A lysine projecting from a loop beside a set of β-strands was the most distinctive residue of this site on bacterial large ribosomal subunit protein bL21. The binder was an antibody Fv. All structures and binding outcomes here were computed from modelled complexes, not measured.

Target sequence: MYAVVKTGGKEYKISKGDLVRVEKLEGKVGDQVTLSDVLMVSDEGQVQVGTPFLANTMITGEIVQEIKGKKVLTYKMKRRKNYRRFKGHRQTYTYLKVNDIQTGTME

Starting Fv: VH: QVQLQQWGAGLLKPSETLSLTCAVYGGSLKDVLLSWIRQPPGKGLEWIGEINLYGNTNYNPSLKSRVTMSVDTSKNQFSLKVSSVTAADTAVYFCARHSEQIMQDIVWGKGTTVTVSS VL: QSVLTQPPSASGTPGQRVSISCSGSSSMDGDYWVWWYQQLPGTAPKLLIFVNKLRPSGVPDRFSGSKSGTSASLAISGLRSEDEADYYCAAYVDSIDADVFGTGTKVTVL

The two are predicted to dock like this:
């Protein structure tokens, strides 16, 4: 069973037990969080697809850590004339342990 | 299932340039780091470097002066070049794909043996 | 320099517990995460442990990891003949902006 969830403008294919690096979320280490912008769920080949999000569907997880990632240049930074100024920029991320994928019984 | 296939010249003379390519099947280059790792015969693993789909690289400081990586997004491929090779560059070379989003999501190529003669 | 040091070898009989240390050099900050790989002869490494102690799907629970500061450990309980392999720790080291593999440990099943 896996789901595709949208958070922080990005989409993530996740399963229970995954450690997912997402864009920073409100909260601190140890907090339980819920992500409700679920685009789809697949369970043993049975697929439910949202329009755009599935109703009564959510991901629950725990914040494990917040740290800056490795140095990256984003697509938007490459478009800027002075992208060298941003070459060393590091974003802060939330590391989320996926505890459960909860689905509704109706669409 | 993401799979990696790798290829390149396996026998080189000293001073030549090592060139290897790795193709990614069944997976996107978005939000991943694409890396090369080598292992000399009977020795441990050595990280060479990584590249993302935008061409941003990080290299092992000990190899940085001789290493160049590139990515071809139209072919879903990335490449390694090591200039001025010596016998010390004889190794099995692995490519790998690491998700930046799902921490356990890593796939390795099967390895390419490179031998630098004499 | 940033180095992850492992014992060169470890051994045990079937059913025993074997532990492999992975020690960061004094120049390393203890805030890094440790990954563990198993390498069978002639094959690519396989992920056993990620983020110090988490197991990917399909890795038996007899493999466990721990970390405190710059000291990390992989334990193999209920040792089996198929566990005879090389084992590597790995980490991203922020101070050099690079990944580092440990020196490697050959596990022998007696």
């Amino acid at each position: 069973m896996y789901a595709v969830v949208k958070t922080g403008g990005k989409e993530y294919k996740i399963s229970k037990g995954d450690l997912v690096r997402v864009e920073k979320l409100e909260g601190k280490v140890g907090d339980q969080v819920t992500l409700s912008d679920v685009l789809m769920v697949s369970d043993e080949g049975q697929v439910q697809v949202g329009t755009p999000f599935l109703a009564n569907t959510m991901i629950t997880g725990e914040i494990v850590q917040e740290i800056k990632g490795k140095k990256v240049l984003t697509y938007k930074m490459k478009r800027r004339k002075n992208y060298r100024r941003f070459k060393g920029h590091r974003q802060t991320y939330t590391y989320l342990k996926v505890n459960d994928i909860q689905t509704g019984t109706m669409e | 299932q993401v799979q990696l296939q790798q290829w390149g010249a396996g026998l080189l003379k000293p001073s030549e340039t090592l060139s290897l390519t790795c193709a990614v099947y069944g997976g996107s280059l978005k939000d991943v780091l694409l890396s090369w790792i080598r292992q000399p015969p009977g020795k441990g693993l050595e990280w060479i470097g990584e590249i993302n789909l935008y061409g941003n690289t990080n290299y092992n400081p000990s190899l940085k002066s001789r290493v160049t990586m590139s990515v071809d997004t139209s072919k879903n491929q990335f490449s390694l070049k090591v200039s001025s090779v010596t016998a010390a560059d004889t190794a099995v070379y692995f490519c790998a794909r690491h998700s930046e989003q799902i921490m356990q999501d890593i796939v390795w190529g099967k390895g390419t043996t490179v031998t630098v003669s004499s | 320099q940033s180095v992850l040091t492992q014992p060169p070898s470890a051994s045990g009989t079937p059913g025993q517990r074997v532990s492999i240390s992975c020690s960061g050099s004094s120049s390393m900050d203890g805030d890094y995460w440790v990954w563990w790989y198993q390498q069978l002869p002639g094959t690519a490494p396989k992920l056993l442990i990620f983020v110090n102690k988490l197991r990917p799907s399909g890795v038996p629970d007899r493999f466990s990891g721990s970390k405190s500061g710059t000291s990390a450990s992989l334990a193999i309980s209920g040792l089996r003949s198929e566990d005879e392999a090389d084992y590597y720790c790995a980490a991203y080291v922020d101070s050099i902006d690079a990944d580092v593999f440990g020196t490697g440990t050959k596990v022998t099943v007696l």

Numbering is sequential along each chain; binder residues carry VH or VL, and all others belong to the target. At the start, that lysine, K70, formed salt bridges with VH E50 and VL D99 and lay against VH L33 and VL Y92. CDR-H3 ran along the strand from D18 to R21, while VL W33 met L19, Q65 and Y95. Each trial began from the best design so far, the parent sequence.

In the first trial, introducing VH Y54→F was predicted to leave binding about the same. The CDR-H2 tyrosine had rested on Y75, whereas phenylalanine found no steady partner, suggesting that this contact contributed little. The parent sequence stayed.

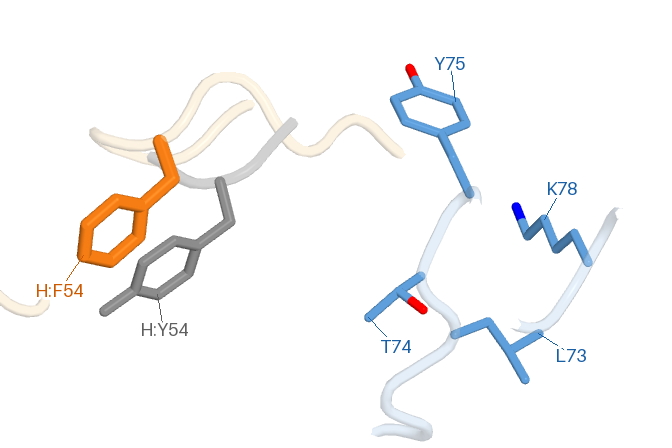
VH Y54→F near L73, T74, Y75 and K78, with the old side chain gray, the new one orange and target residues blue. The close-ups each come from a single predicted structure, whose polar contacts are dashed; the text goes by what most predictions agree on, which may be fewer bonds.

The model placed VH Q104→D below the parent sequence. This CDR-H3 glutamine had leaned on D18 and hydrogen-bonded to it. The variant could not be positioned reliably, so repulsion between the two carboxylates was only a plausible explanation.

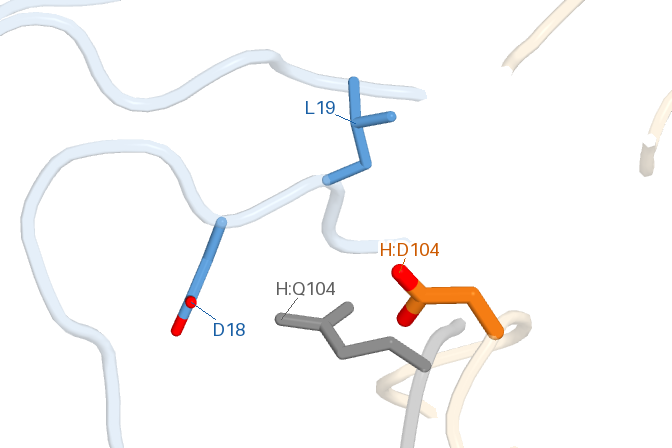
VH Q104→D with target D18 and L19.

With VL K53→N + D97→N, predicted affinity rose greatly. In CDR-L2, the lysine had lacked a stable contact, and the asparagine hydrogen-bonded to Q65; in CDR-L3, VL residue 97 only grazed K71 in either form. The pose shifted, bringing hydrogen bonds from VH Q104 and the VH M103 backbone to Y95, while the salt bridge from VH E100 to R21 was among the losses. The bond to Q65 may have helped, but neither mutation was tested alone. Both were carried forward.

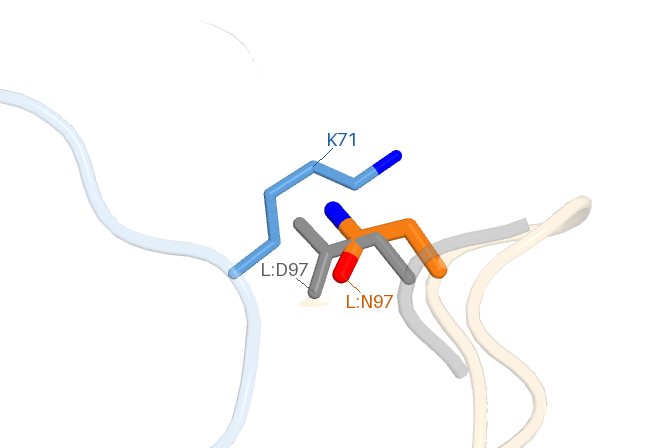
VL D97→N beside target K71, with the old binder laid onto the new pose.

The VL Y92→H form was expected to grip the target far less tightly. The CDR-L3 tyrosine had touched K70 and R90 and hydrogen-bonded to the K71 backbone. Histidine kept only the K70 contact, and the pose moved. The shorter ring perhaps left this target loop less well secured.

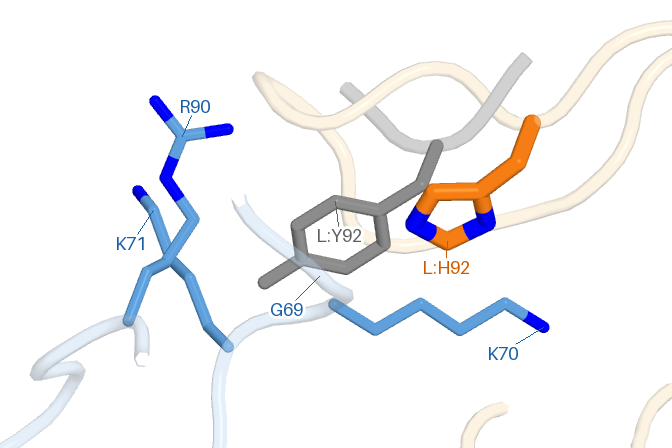
VL Y92→H among target G69, K70, K71 and R90.

By the model's reckoning, VL W33→F was a much weaker binder than the parent sequence. In the parent's pose, this CDR-L1 tryptophan lay across E66, I67 and K68 and donated a hydrogen bond to the E66 backbone. Phenylalanine, whose ring has no donor, touched Q65 and I67, and both CDR-H3 hydrogen bonds to Y95 disappeared. A backbone bond gained between VH M103 and L19 apparently did not make up the difference.

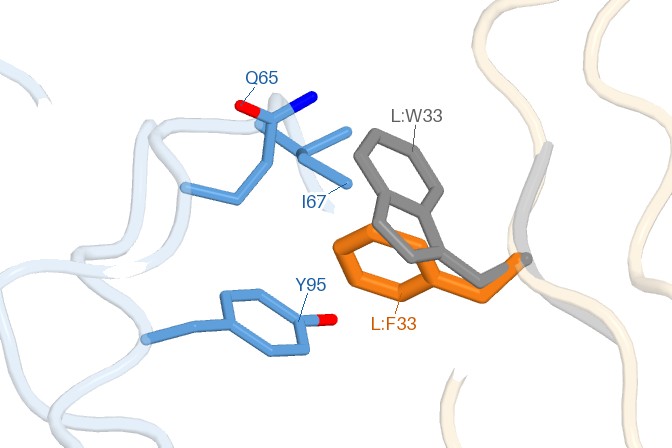
VL W33→F with target Q65, I67 and Y95, the old binder superposed on the new pose.

VL D99→E severely undermined the computed interaction. The CDR-L3 aspartate had paired with K70, but glutamate held no lasting contact, and in the shifted pose VH L33 and VH E50 no longer packed against that lysine. Since the charge was unchanged, the extra methylene probably spoiled the geometry.

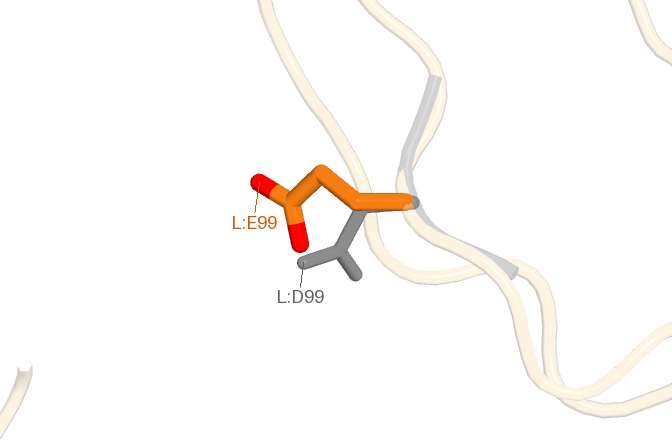
VL D99→E, with the old binder laid onto the new pose and no target residue near enough to draw.

Introducing VL W33→L was predicted to raise binding. Leucine gave up the bond to E66 and settled against I67 and Y95. As the pose shifted, CDR-H3 again lost its bonds to Y95, but this time VH E100 recovered its salt bridge to R21, VH Q101 bonded to the E11 backbone, and VH I102 met D18. Given the phenylalanine result, smaller size alone was no explanation; leucine may have allowed a better overall seating. It joined the parent sequence.

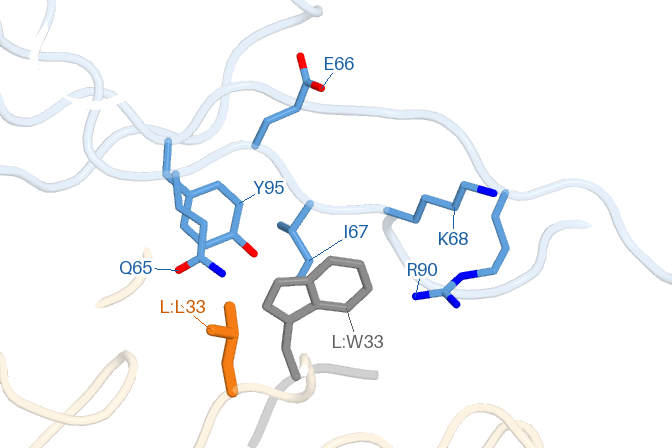
VL W33→L with target Q65, E66, I67, K68, R90 and Y95.

The calculation ranked VL D94→K below the parent sequence. The CDR-L3 aspartate had formed a salt bridge with R90 and a backbone hydrogen bond to K71. Lysine still touched R90 and bonded to it through its backbone, but the charge pair was gone. A positive side chain probably suited this basic loop poorly.

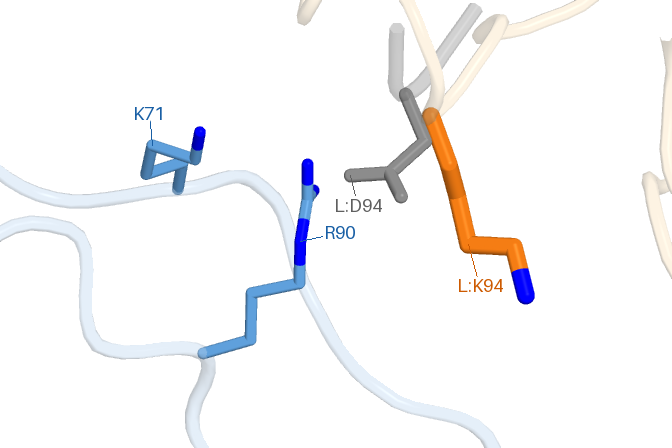
VL D94→K beside target K71 and R90.

With VH I102→N, modelled affinity fell sharply. The CDR-H3 isoleucine had packed against D18 and V20, whereas asparagine merely brushed L19 and V20. Next door, VH M103 lost both its backbone pairing and its packing with L19. The branched hydrophobic side chain seemed to help hold the loop against the strand.

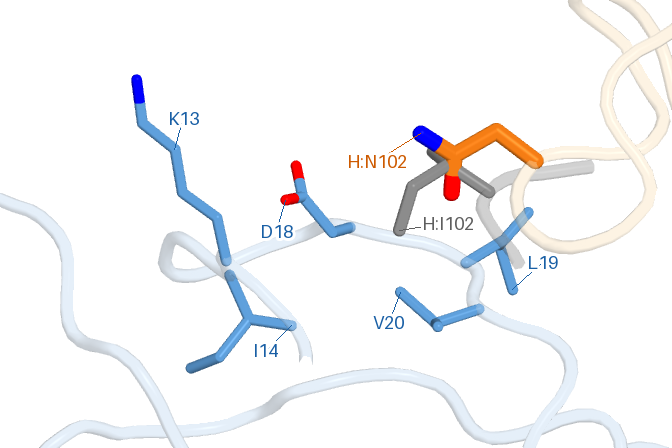
VH I102→N with target K13, I14, D18, L19 and V20.

The VL D31→N + L33→W form was predicted to hold the target less tightly. In CDR-L1, the aspartate's glancing contacts with Q65 and I67 vanished, and the restored tryptophan lay on Q65 and Y95, where leucine had met I67 and Y95. The pose shifted, separating VL V51 from Y95 and breaking the bond from VL Y92 to K71. This agreed with the earlier preference for leucine, although the two mutations' effects could not be separated.

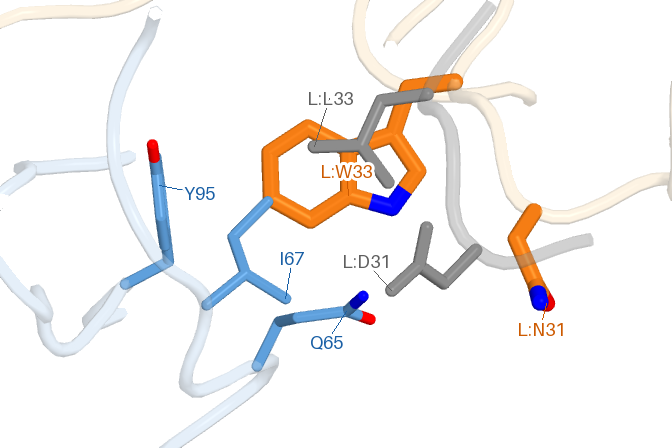
VL D31→N + L33→W near target Q65, I67 and Y95.

The model judged VL L33→S + V51→L about as good a binder as the parent sequence. Serine abandoned the packing on I67 and Y95, but the new CDR-L2 leucine covered both and bonded to Q65 through its backbone; valine had touched L19 and Y95. One mutation may have compensated for the other in the altered pose. Neither was kept.

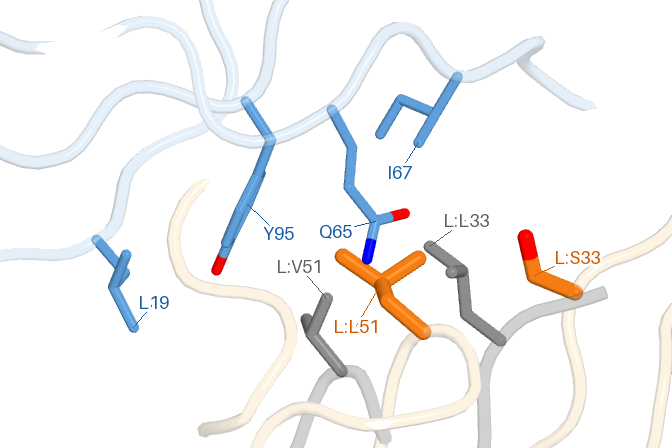
VL L33→S + V51→L with target L19, Q65, I67 and Y95.

VL L54→F reinforced the predicted interaction. The CDR-L2 leucine had reached only L19, while phenylalanine spanned L19 and V64, and CDR-L1 gained contacts with Q65 and I67. The larger ring probably covered more of this hydrophobic patch. The mutation was carried forward.

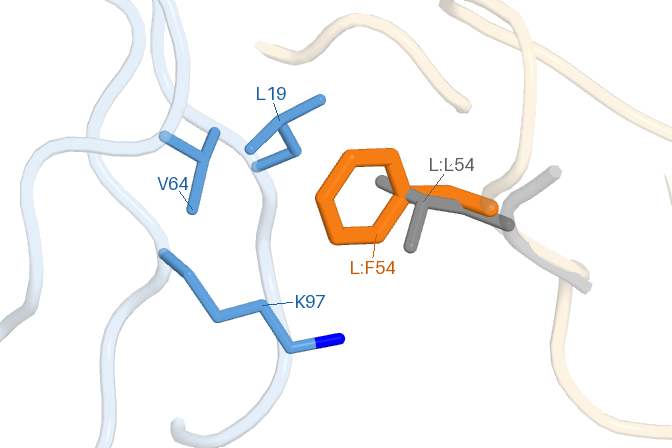
VL L54→F near target L19, V64 and K97.

Introducing VH Q104→F was expected to lower binding greatly. Glutamine had hydrogen-bonded to D18 and the L19 backbone; phenylalanine made no persistent contact, and CDR-H3 also lost its salt bridge to R21 and its bond to E11. Together with the aspartate result, this suggested a need for a neutral polar side chain able to donate hydrogen bonds.

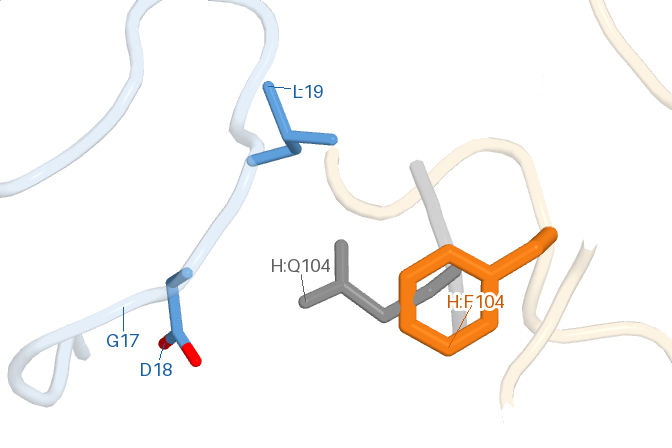
VH Q104→F beside target G17, D18 and L19.

The prediction put VH Q101→M + VL V51→W far below the parent sequence. Methionine preserved the packing on Y12 and backbone pairing with R21 but lost the bond to E11. Tryptophan added Q65 to valine's contacts with L19 and Y95, while VL L33 came away from Q65 and I67. The missing amide, crowding by the indole, or both could have been responsible.

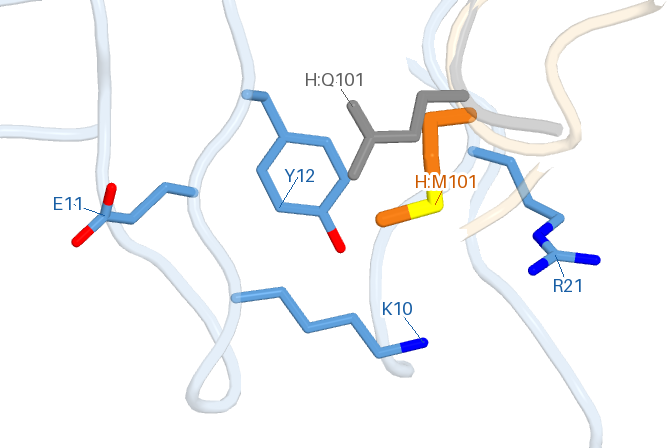
VH Q101→M with target K10, E11, Y12 and R21.

With VL Y92→Q, computed affinity roughly matched that of the parent sequence, which was retained. Like histidine earlier, glutamine kept the K70 contact and lost the bond to the K71 backbone, so that loss alone could not explain the histidine result. Here, in a different parent sequence, VL N97 picked up a bond to the K71 backbone and may have compensated.

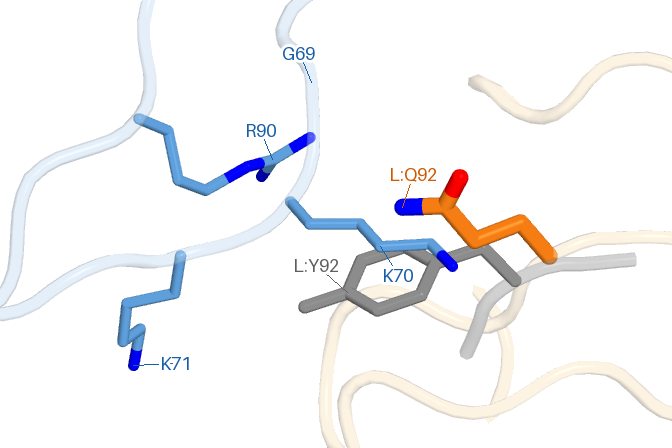
VL Y92→Q among target G69, K70, K71 and R90.

The best design overall came from the twelfth trial and carried VL W33→L + K53→N + L54→F + D97→N. It was predicted to bind far better than the start, with a confidently modelled interface.

Final Fv: VH: QVQLQQWGAGLLKPSETLSLTCAVYGGSLKDVLLSWIRQPPGKGLEWIGEINLYGNTNYNPSLKSRVTMSVDTSKNQFSLKVSSVTAADTAVYFCARHSEQIMQDIVWGKGTTVTVSS VL: QSVLTQPPSASGTPGQRVSISCSGSSSMDGDYLVWWYQQLPGTAPKLLIFVNNFRPSGVPDRFSGSKSGTSASLAISGLRSEDEADYYCAAYVDSINADVFGTGTKVTVL

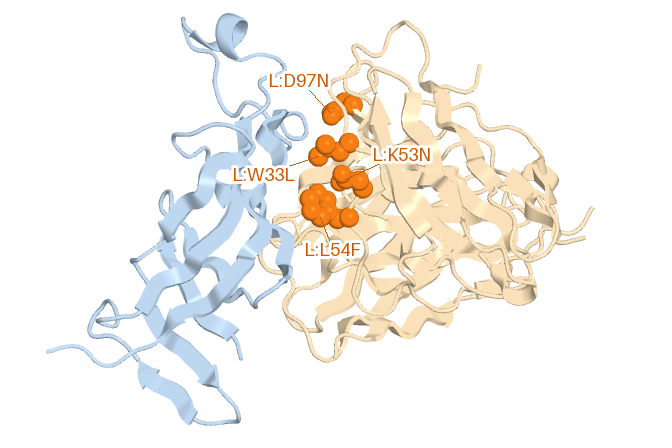
The whole final complex, target pale blue and binder pale orange, with side chains that differ from the start as orange spheres.

At the target's basic loop, the predictions favored well-placed acids: VH E50 and the short VL D99 at K70, and VL D94 at K71 and R90. Beside them, VL position 92 accepted tyrosine or glutamine. Along the strands, they favored CDR-H3 backbone pairing through VH Q101 and VH M103, supported by acidic VH E100 at R21, hydrophobic VH I102 at V20 and the VH Q104 amide at D18. Over L19, V64, I67 and Y95, they preferred aliphatic VL L33 and VL V51 with aromatic VL F54. The asparagines at VL 53 and 97 were supported only as a pair. The changes they disfavored were lengthening VL D99, reversing the charge of VL D94, making VH I102 polar, putting an acid or aromatic ring at VH 104, and placing histidine at VL 92 or an aromatic ring at VL 33.